Interviewer: The target is a bacterial MerR family transcriptional regulator, or possibly one domain of it: MAVIRKKLFYKIGDVCKLCSIQPHVLRYWETEFTLLSPAKNRAGQRIYREKDLQLVQAIKQLLYQEGYTISGANKKLLDDGKSDLPLFKQSFKADQGPALSEIQKELEEILKILD

The starting binder is a nanobody, numbered sequentially along its chain: QVQLVESGGGLVQAGGSLRLSCAVSGRTYSVYLVGWFRQAPGKEREFVAGIFWVSRSTYVADSAKGRFTISRDNAKNSVYLQMDSLKPEDTALYYCAAQSIFNTDESLGESAFDYWGQGTQVTVSS

The two are predicted to dock like this:
């Protein structure tokens, strides 16, 4: 049985302190970065996860250290997410359509030609 | 894309101490949790301790509570496991592992860790 860790939740003020970012900048990034999408509690307050803290630091690095534009940084993070996940693990669940099966067949045919 | 290199393993007598280090390199902005696992001969690999990269909040398995401390330095991309009051039962191959911000499995289970080191042997003699 997998170990269930205790959830740690952060309010916007905690995130701004830990990540050295102004609240209005963080709220703007939420509108621009697909992966930065904090939930809201019953009072409408933003609730951030541990993963969101690291996402904010990643965005800071891309924008301020590596010179990405906002749209470029968002694309970079999305592209990196695709390369980090096993391509076939999430794509091959039981209800996958025939198009994916055909793509696999085409890749196998290409590999035969390259021999 | 993320490389983990353990060091600091070795032979130590029961009751002694040892400090393991894990150097994290590559695309480090994607790393949000670093942990230590161990595997004794004939046993399943088990979680030992973990630390969140930004908040530095920690988890320590019940078997190690009060004896092992996990930490990391702000200036370095390294994570440390201080192991005190070592017992023969602590003898194992110790692995550093990391969770990516891109992995949706947020448990402390082995499958939630995307990157693994090669391991460092800790042997505790009686």
């Amino acid at each position: 049985m997998a170990v269930i860790r205790k959830k740690l939740f952060y309010k916007i003020g905690d995130v701004c302190k830990l990540c050295s970012i102004q609240p209005h900048v963080l709220r703007y990034w939420e509108t621009e970065f697909t992966l930065l999408s904090p939930a809201k509690n019953r009072a409408g307050q933003r609730i951030y996860r541990e993963k969101d803290l690291q996402l904010v630091q990643a965005i800071k690095q891309l924008l301020y250290q590596e010179g990405y534009t906002i749209s470029g940084a968002n694309k970079k993070l999305l592209d990196d997410g695709k390369s980090d996940l096993p391509l076939f693990k999430q794509s091959f669940k039981a209800d996958q359509g025939p198009a994916l099966s055909e793509i696999q067949k085409e890749l196998e045919e290409i590999l035969k030609i390259l021999d | 894309q993320v490389q983990l290199v353990e060091s600091g393993g070795g032979l130590v007598q029961a009751g002694g101490s040892l400090r393991l280090s894990c150097a994290v390199s590559g695309r480090t902005y994607s790393v949000y949790l670093v942990g230590w696992f161990r595997q004794a001969p004939g046993k399943e690999r088990e979680f030992v301790a973990g630390i969140f990269w930004v908040s530095r909040s920690t988890y320590v398995a019940d078997s190690a509570k009060g004896r092992f401390t996990i930490s990391r330095d702000n200036a370095k991309n390294s994570v440390y496991l201080q192991m005190d009051s070592l017992k023969p039962e602590d003898t194992a191959l110790y692995y550093c592992a990391a969770q990516s911000i891109f992995n949706t499995d947020e448990s402390l289970g082995e499958s939630a860790f995307d990157y693994w080191g090669q391991g460092t042997q800790v042997t505790v003699s009686s």

Designer: The structures and effects discussed here all come from computation, and none has been checked by experiment.

Interviewer: With the starting nanobody as the template, what's Phe102Val in CDR3 likely to do to binding?

Designer: Likely diminish it greatly. The phenylalanine lies against the target's Leu35, Leu77, Asp80, Gly81 and Asp84, whereas valine keeps only Gly81. The binder's Tyr29 also loses target Leu77, although its Val31 gains a backbone hydrogen bond to target Gln54. Valine is probably too short to fill this partly hydrophobic site. Phe102 stays.

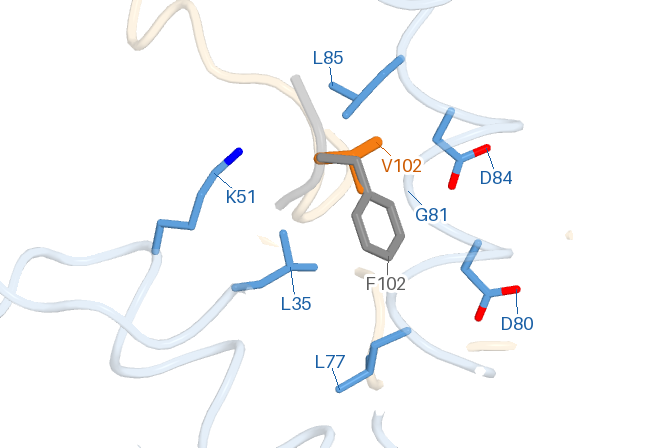
Phe102Val near target Leu35, Leu77, Asp80, Gly81 and Asp84, with the old side chain gray, the new one orange and target residues blue. Dashes in these pictures mark polar contacts in a single prediction; the discussion ignores those that don't recur across predictions.

Interviewer: Rate the predicted effect of its neighbour's mutation, Ile101Leu: helps, hurts, or neutral?

Designer: Helps, and this candidate becomes the template. Isoleucine rests against target Gln54, while leucine, branching farther from the backbone, also reaches Lys51 and Leu55 on that helix. The binder's Tyr29 picks up target Leu62, and its Val31 makes a backbone hydrogen bond to Gln54. The benefit may reflect this wider settling more than any need for leucine itself.

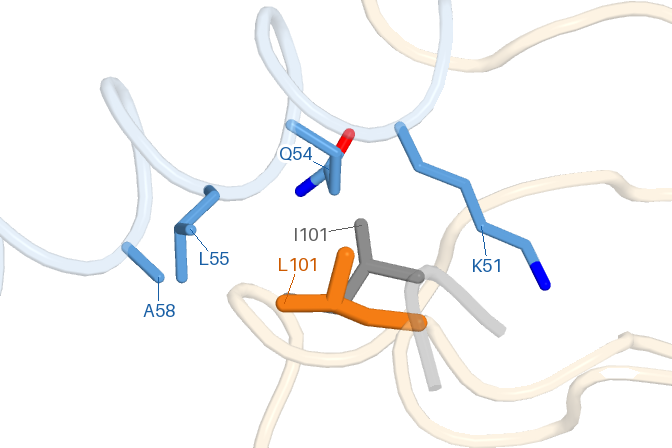
Ile101Leu beside target Lys51, Gln54 and Leu55.

Interviewer: True or false: with Thr104Val in CDR3, the binder is predicted to bind less well than the template.

Designer: False; it should bind about as well. Threonine only grazes target Lys51 and Lys93. Valine settles against Lys51, but the binder's Asn103 loses its backbone hydrogen bond to that lysine, so the changes may cancel. The template keeps Thr104.

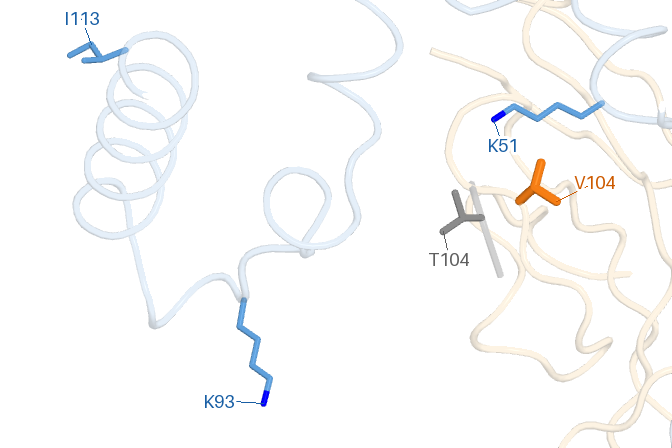
Thr104Val with target Lys51 and Lys93.

Interviewer: Does Leu108Phe, also in CDR3, weaken predicted binding?

Designer: No, binding looks unaffected. In this template, leucine just brushes target Ile4. Phenylalanine contacts target Val3 and Arg5 and forms a backbone-to-backbone hydrogen bond with Val3, while the binder's Phe102 loses target Leu77. Leucine makes those same contacts in the starting design, so the ring seems to offer little new. Leu108 remains.

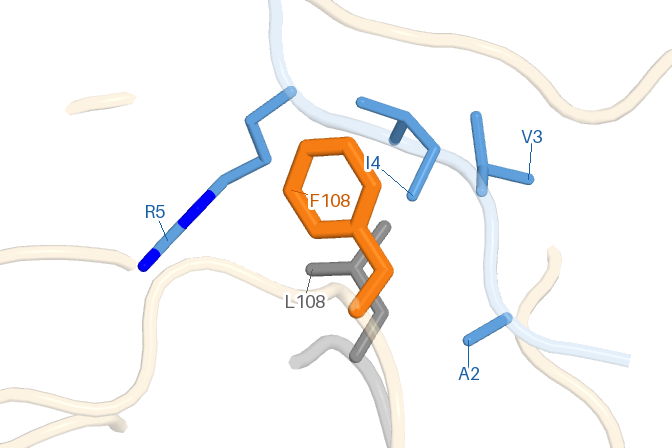
Leu108Phe alongside target Val3, Ile4 and Arg5.

Interviewer: Could Leu33Phe/Phe52Tyr, in CDR1 and CDR2, give the binder a tighter hold?

Designer: Yes, a tighter hold is predicted, and both enter the template. Leu33 has no consistent contact, but phenylalanine there meets target Arg5. Tyr52 keeps its predecessor's contact with target Glu50 and also reaches Arg5. The binder's Glu106 and Leu108 gain backbone-to-backbone hydrogen bonds with target Arg5 and Val3, respectively. Aromatic rings suit arginine's flat, charged end and may steady this segment, though neither mutation can be credited alone.

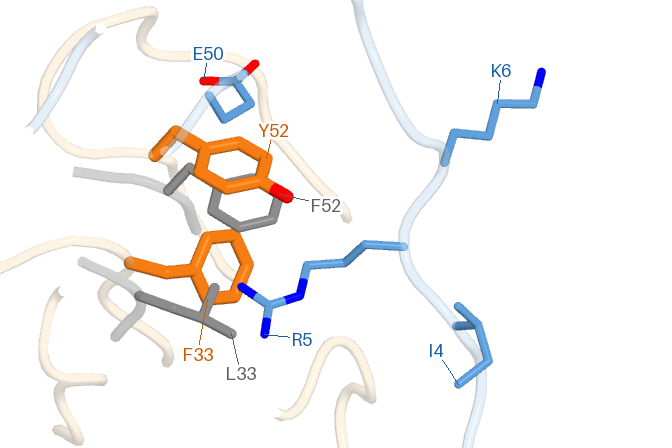
Leu33Phe/Phe52Tyr around target Arg5 and Glu50.

Interviewer: Will the target be bound less tightly after Tyr52Ser?

Designer: Yes, less tightly, by prediction. Serine hydrogen-bonds to target Glu50 but gives up the ring's packing with Glu50 and Arg5. The binder's Leu101, Asp105 and Glu106 lose backbone hydrogen bonds to target Lys51 or Arg5. New contacts, from binder Trp53 to target Gln54 and a salt bridge from Glu106 to Lys51, don't compensate. A hydroxyl apparently cannot replace the ring, so Tyr52 stays.

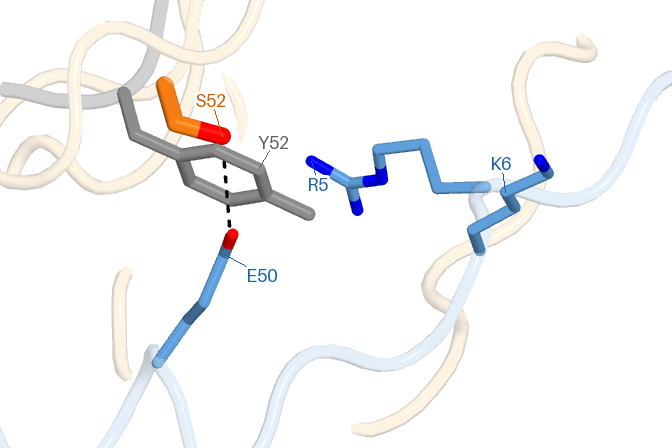
Tyr52Ser with target Arg5 and Glu50.

Interviewer: What's Tyr32Leu in CDR1 likely to do to binding?

Designer: Likely enhance it, making this the new template. Tyrosine touches target Glu50, Lys51 and Gln54, and leucine only Glu50. The binder's Leu101 and Asn103 also lose backbone hydrogen bonds to Lys51. In exchange, its Tyr52 hydrogen-bonds to target Arg5, Trp53 meets target Gln54, and Glu106 forms a salt bridge with target Arg49. The smaller side chain may let the surrounding loops seat better.

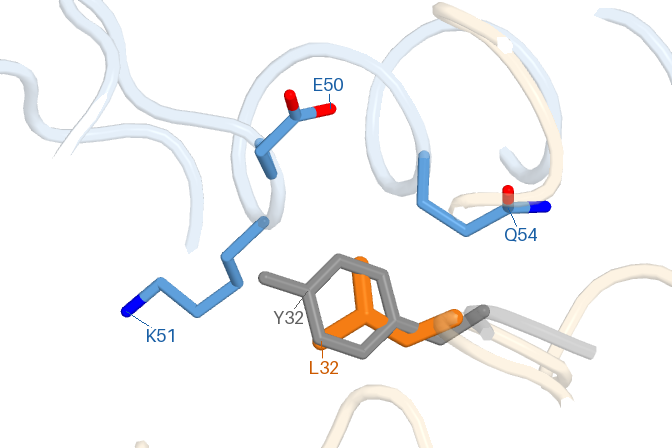
Tyr32Leu facing target Glu50, Lys51 and Gln54.

Interviewer: How do the predictions rate Ser57Thr in CDR2: helps, hurts, or neutral?

Designer: Neutral. Serine skims target Leu8, Tyr10 and Glu50. Threonine, with its extra methyl group, makes firmer contact with Leu8, but the binder's Phe102 loses target Leu77. Nothing is gained overall, and Ser57 is kept.

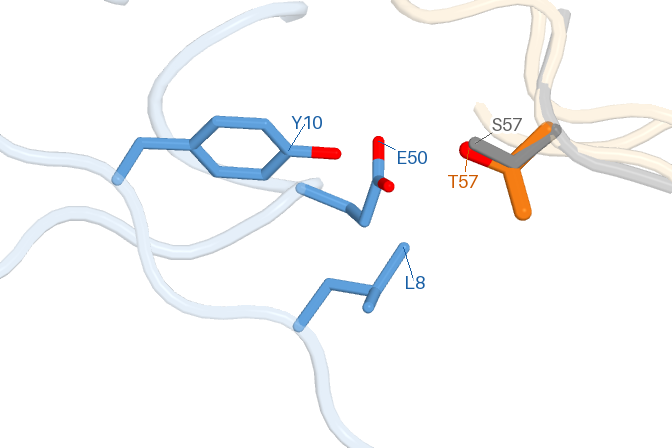
Ser57Thr near target Leu8, Tyr10 and Glu50.

Interviewer: True or false: with Val31His/Ser55His, in CDR1 and CDR2, the binder no longer binds as well as the template.

Designer: True, it's predicted to bind far less well, and its placement is too uncertain to assign new contacts. In the template, Val31 lightly touches target Gln54, and Ser55 hydrogen-bonds to target Glu50. Bulkier histidines might crowd the interface or disrupt that bond, but either mutation could be responsible. Neither is kept.

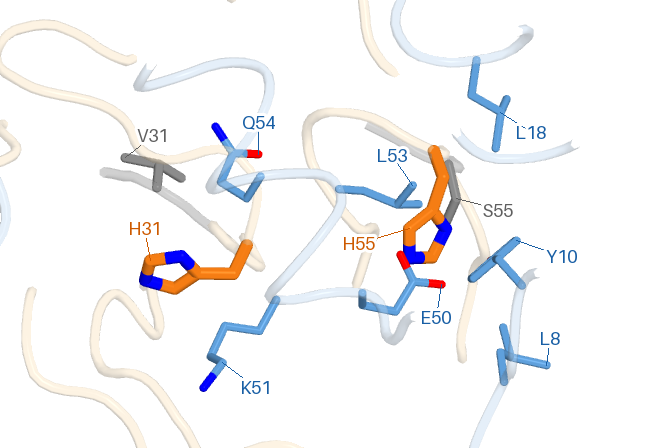
Val31His/Ser55His laid onto the template's pose, near target Tyr10, Glu50 and Gln54.

Interviewer: Does Ser30Leu in CDR1 weaken binding?

Designer: No, predicted binding is much the same. Serine hardly reaches target Asp84, while leucine leans on target Asp80. However, the binder's Arg27 loses its packing with Asp80 and its salt bridge to Asp84, and Phe102 loses target Leu77. It looks like an even trade, so Ser30 remains.

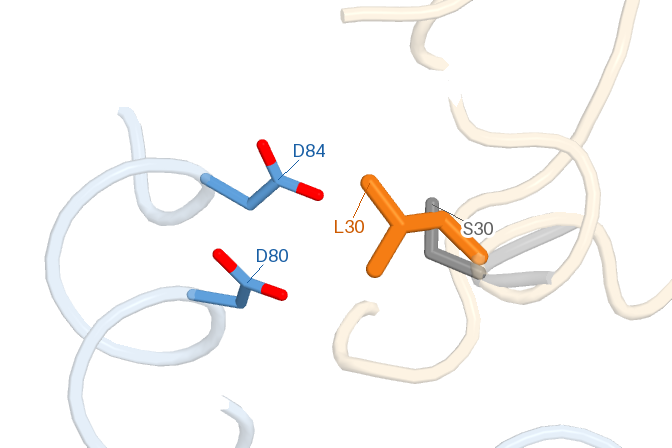
Ser30Leu beside target Asp80 and Asp84.

Interviewer: Could Phe33Tyr/Leu108Asn tighten the binder's hold?

Designer: No, the modelled hold stays similar. Either ring at position 33 lies against target Arg5. Asn108 gives up leucine's packing with target Val3 but keeps the backbone bond to it, and adds a hydrogen bond to Arg5 while still resting against it. The binder's Tyr59 gains packing with target Lys6. These more polar side chains seem tolerated together, but the template doesn't change.

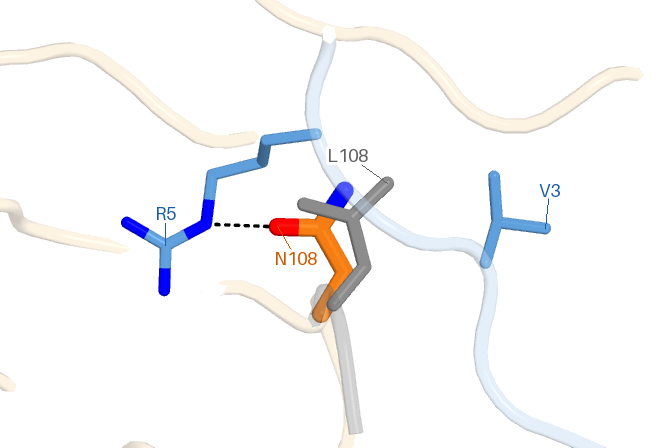
Leu108Asn with target Val3 and Arg5.

Interviewer: Will the target be bound less tightly after Ser57Leu?

Designer: No, about equally tightly, the predictions say. Like threonine, leucine turns serine's glancing contact with target Leu8 into real packing. This time the binder's Glu106 loses its salt bridge to target Arg49. Reaching Leu8 seems to earn little with either side chain, and Ser57 stays.

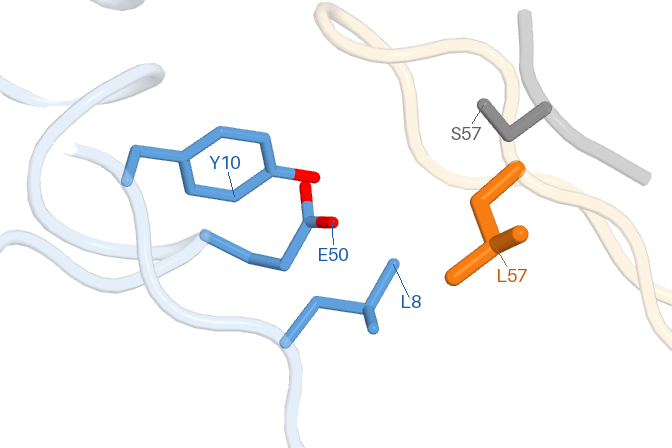
Ser57Leu near target Leu8, Tyr10 and Glu50.

Interviewer: What's Glu106Gln in CDR3 likely to do to binding?

Designer: Likely nothing. Removing the charge costs the salt bridge to target Arg49, but glutamine keeps the backbone hydrogen bonds with target Arg5. That suggests the backbone matters more here than the charge, perhaps because water competes for surface salt bridges. The template retains Glu106.

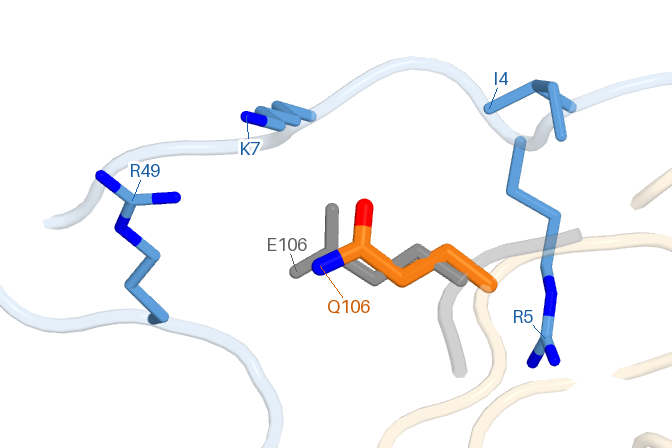
Glu106Gln with target Arg5 and Arg49.

Interviewer: Rate Leu108Tyr: is it expected to help, hurt, or be neutral?

Designer: Neutral. Tyrosine reproduces leucine's contacts with target Val3 and Arg5, including the backbone bond to Val3. Phenylalanine and asparagine make that bond too, which may explain this position's tolerance. Leu108 is kept.

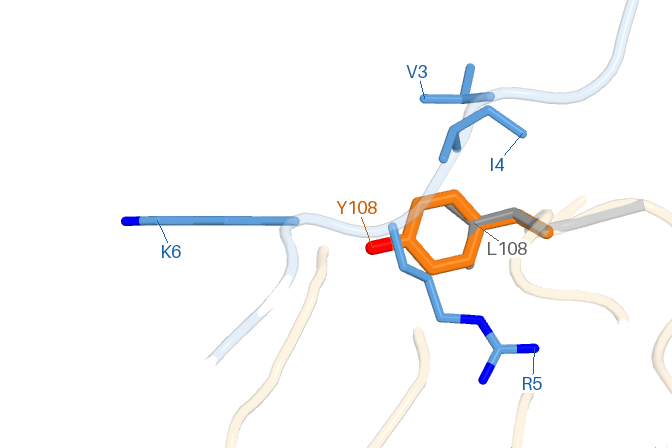
Leu108Tyr alongside target Val3 and Arg5.

Interviewer: True or false: with Tyr29His/Phe33Leu in CDR1, the binder falls short of the template.

Designer: True, it's predicted to bind less well. His29 keeps the backbone hydrogen bond to target Gln54 and the contacts with Ala58 and Gln61, but loses target Leu62 and the hydrogen bond to Asp80. Leu33 scarcely reaches target Arg5. The binder's Tyr52 loses its packing with Arg5, Glu106 its backbone-to-backbone bond there, and Arg27 its packing with Asp80. A looser grip on Arg5 is a plausible cause, but this candidate can't separate the mutations. Both are dropped.

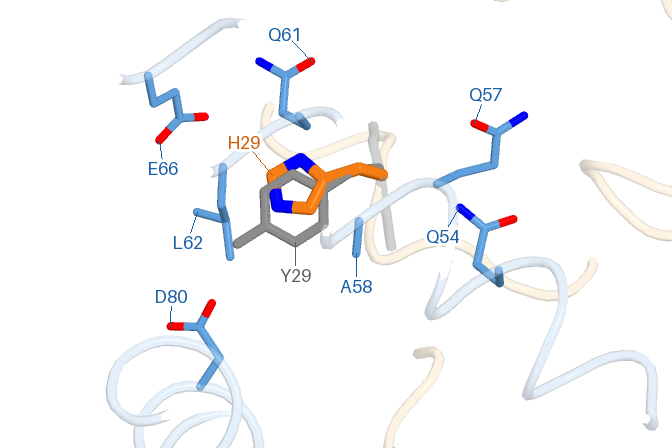
Tyr29His near target Gln54, Ala58, Gln61, Leu62 and Asp80.

Interviewer: Does reverting with Leu101Ile weaken binding?

Designer: No, it looks unaffected in the predictions. In this template, both side chains contact target Gln54 and Leu55. Leucine's earlier advantage may have depended on its surroundings, since isoleucine now reaches Leu55 as well. Leu101 stays.

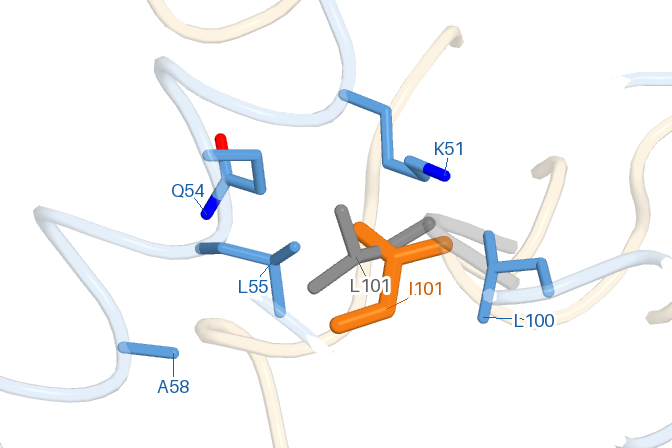
Leu101Ile beside target Gln54 and Leu55.

Interviewer: Could Tyr115Arg in CDR3 give a tighter hold?

Designer: No, a similar hold is expected. Tyrosine hydrogen-bonds to target Asp84, whereas arginine finds no lasting partner despite its complementary charge. That bond appears dispensable, though the template keeps Tyr115.

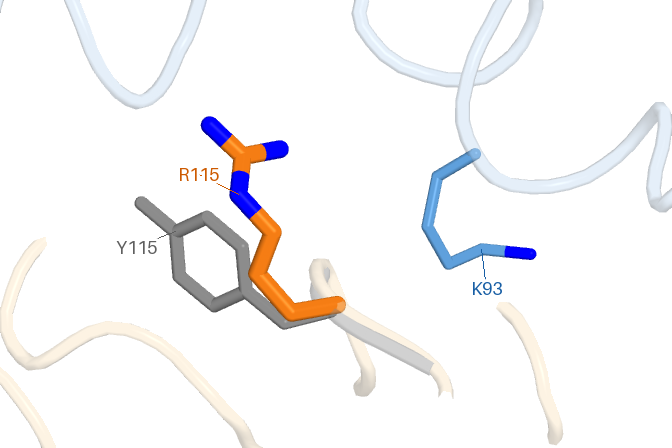
Tyr115Arg near target Lys93, with the old binder laid onto the new pose.

Interviewer: Will the target be bound less tightly after Tyr29Asp?

Designer: No, it's predicted to be bound about as tightly. Aspartate keeps the backbone bond to target Gln54 and the contacts with Ala58 and Gln61. It loses target Leu62 and the hydrogen bond to Asp80, and sits near the like-charged target Glu66. The binder's Arg27 loses its packing with Asp80 and salt bridge to Asp84, and Phe102 loses target Leu77. The contacts don't explain why this costs so little. It does hint that Phe33Leu was the costlier partner of Tyr29His, without proving it. Tyr29 remains.

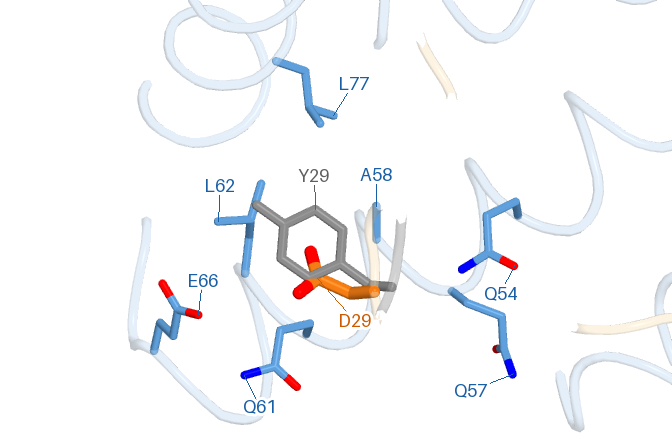
Tyr29Asp near target Gln54, Ala58, Gln61, Leu62 and Glu66.

Interviewer: Which design comes out best overall?

Designer: The template carrying Tyr32Leu/Leu33Phe/Phe52Tyr/Ile101Leu. It is predicted to bind far better than the starting nanobody, with a confidently modelled interface. Its sequence is: QVQLVESGGGLVQAGGSLRLSCAVSGRTYSVLFVGWFRQAPGKEREFVAGIYWVSRSTYVADSAKGRFTISRDNAKNSVYLQMDSLKPEDTALYYCAAQSLFNTDESLGESAFDYWGQGTQVTVSS

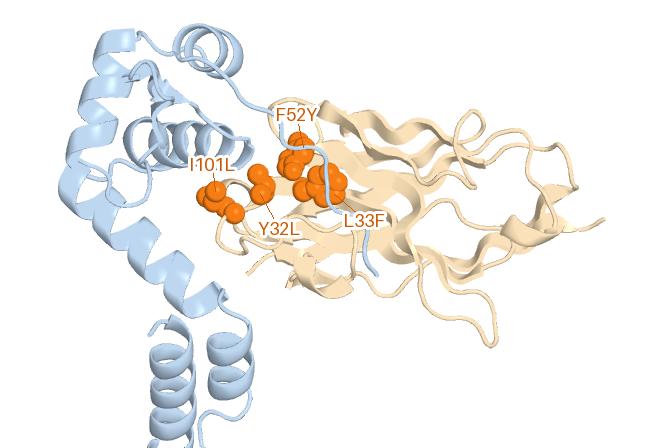
The final complex, with the target pale blue, the binder pale orange and the side chains that differ from the start as orange spheres.

Interviewer: What does this target want from a binder?

Designer: The predictions favor a large hydrophobic side chain at binder position 102, where phenylalanine spans target Leu35, Leu77 and Gly81. They also favor aromatic rings at binder positions 33 and 52 around target Arg5, with the CDR3 backbone from 105 to 108 hydrogen-bonding to Arg5 and Val3. Along the target helix bearing Glu50, Gln54 and Leu55, they prefer leucine to tyrosine at binder position 32 and accept leucine or isoleucine at 101.

They argue against shrinking binder residue 102 to valine or 52 to serine, against histidines at 31 and 55 together, and against combining His29 with Leu33. Extra packing from binder positions 30, 57 and 104 brings no predicted gain, and position 108, the charge at 106 and the hydrogen bond from 115 all appear open to change.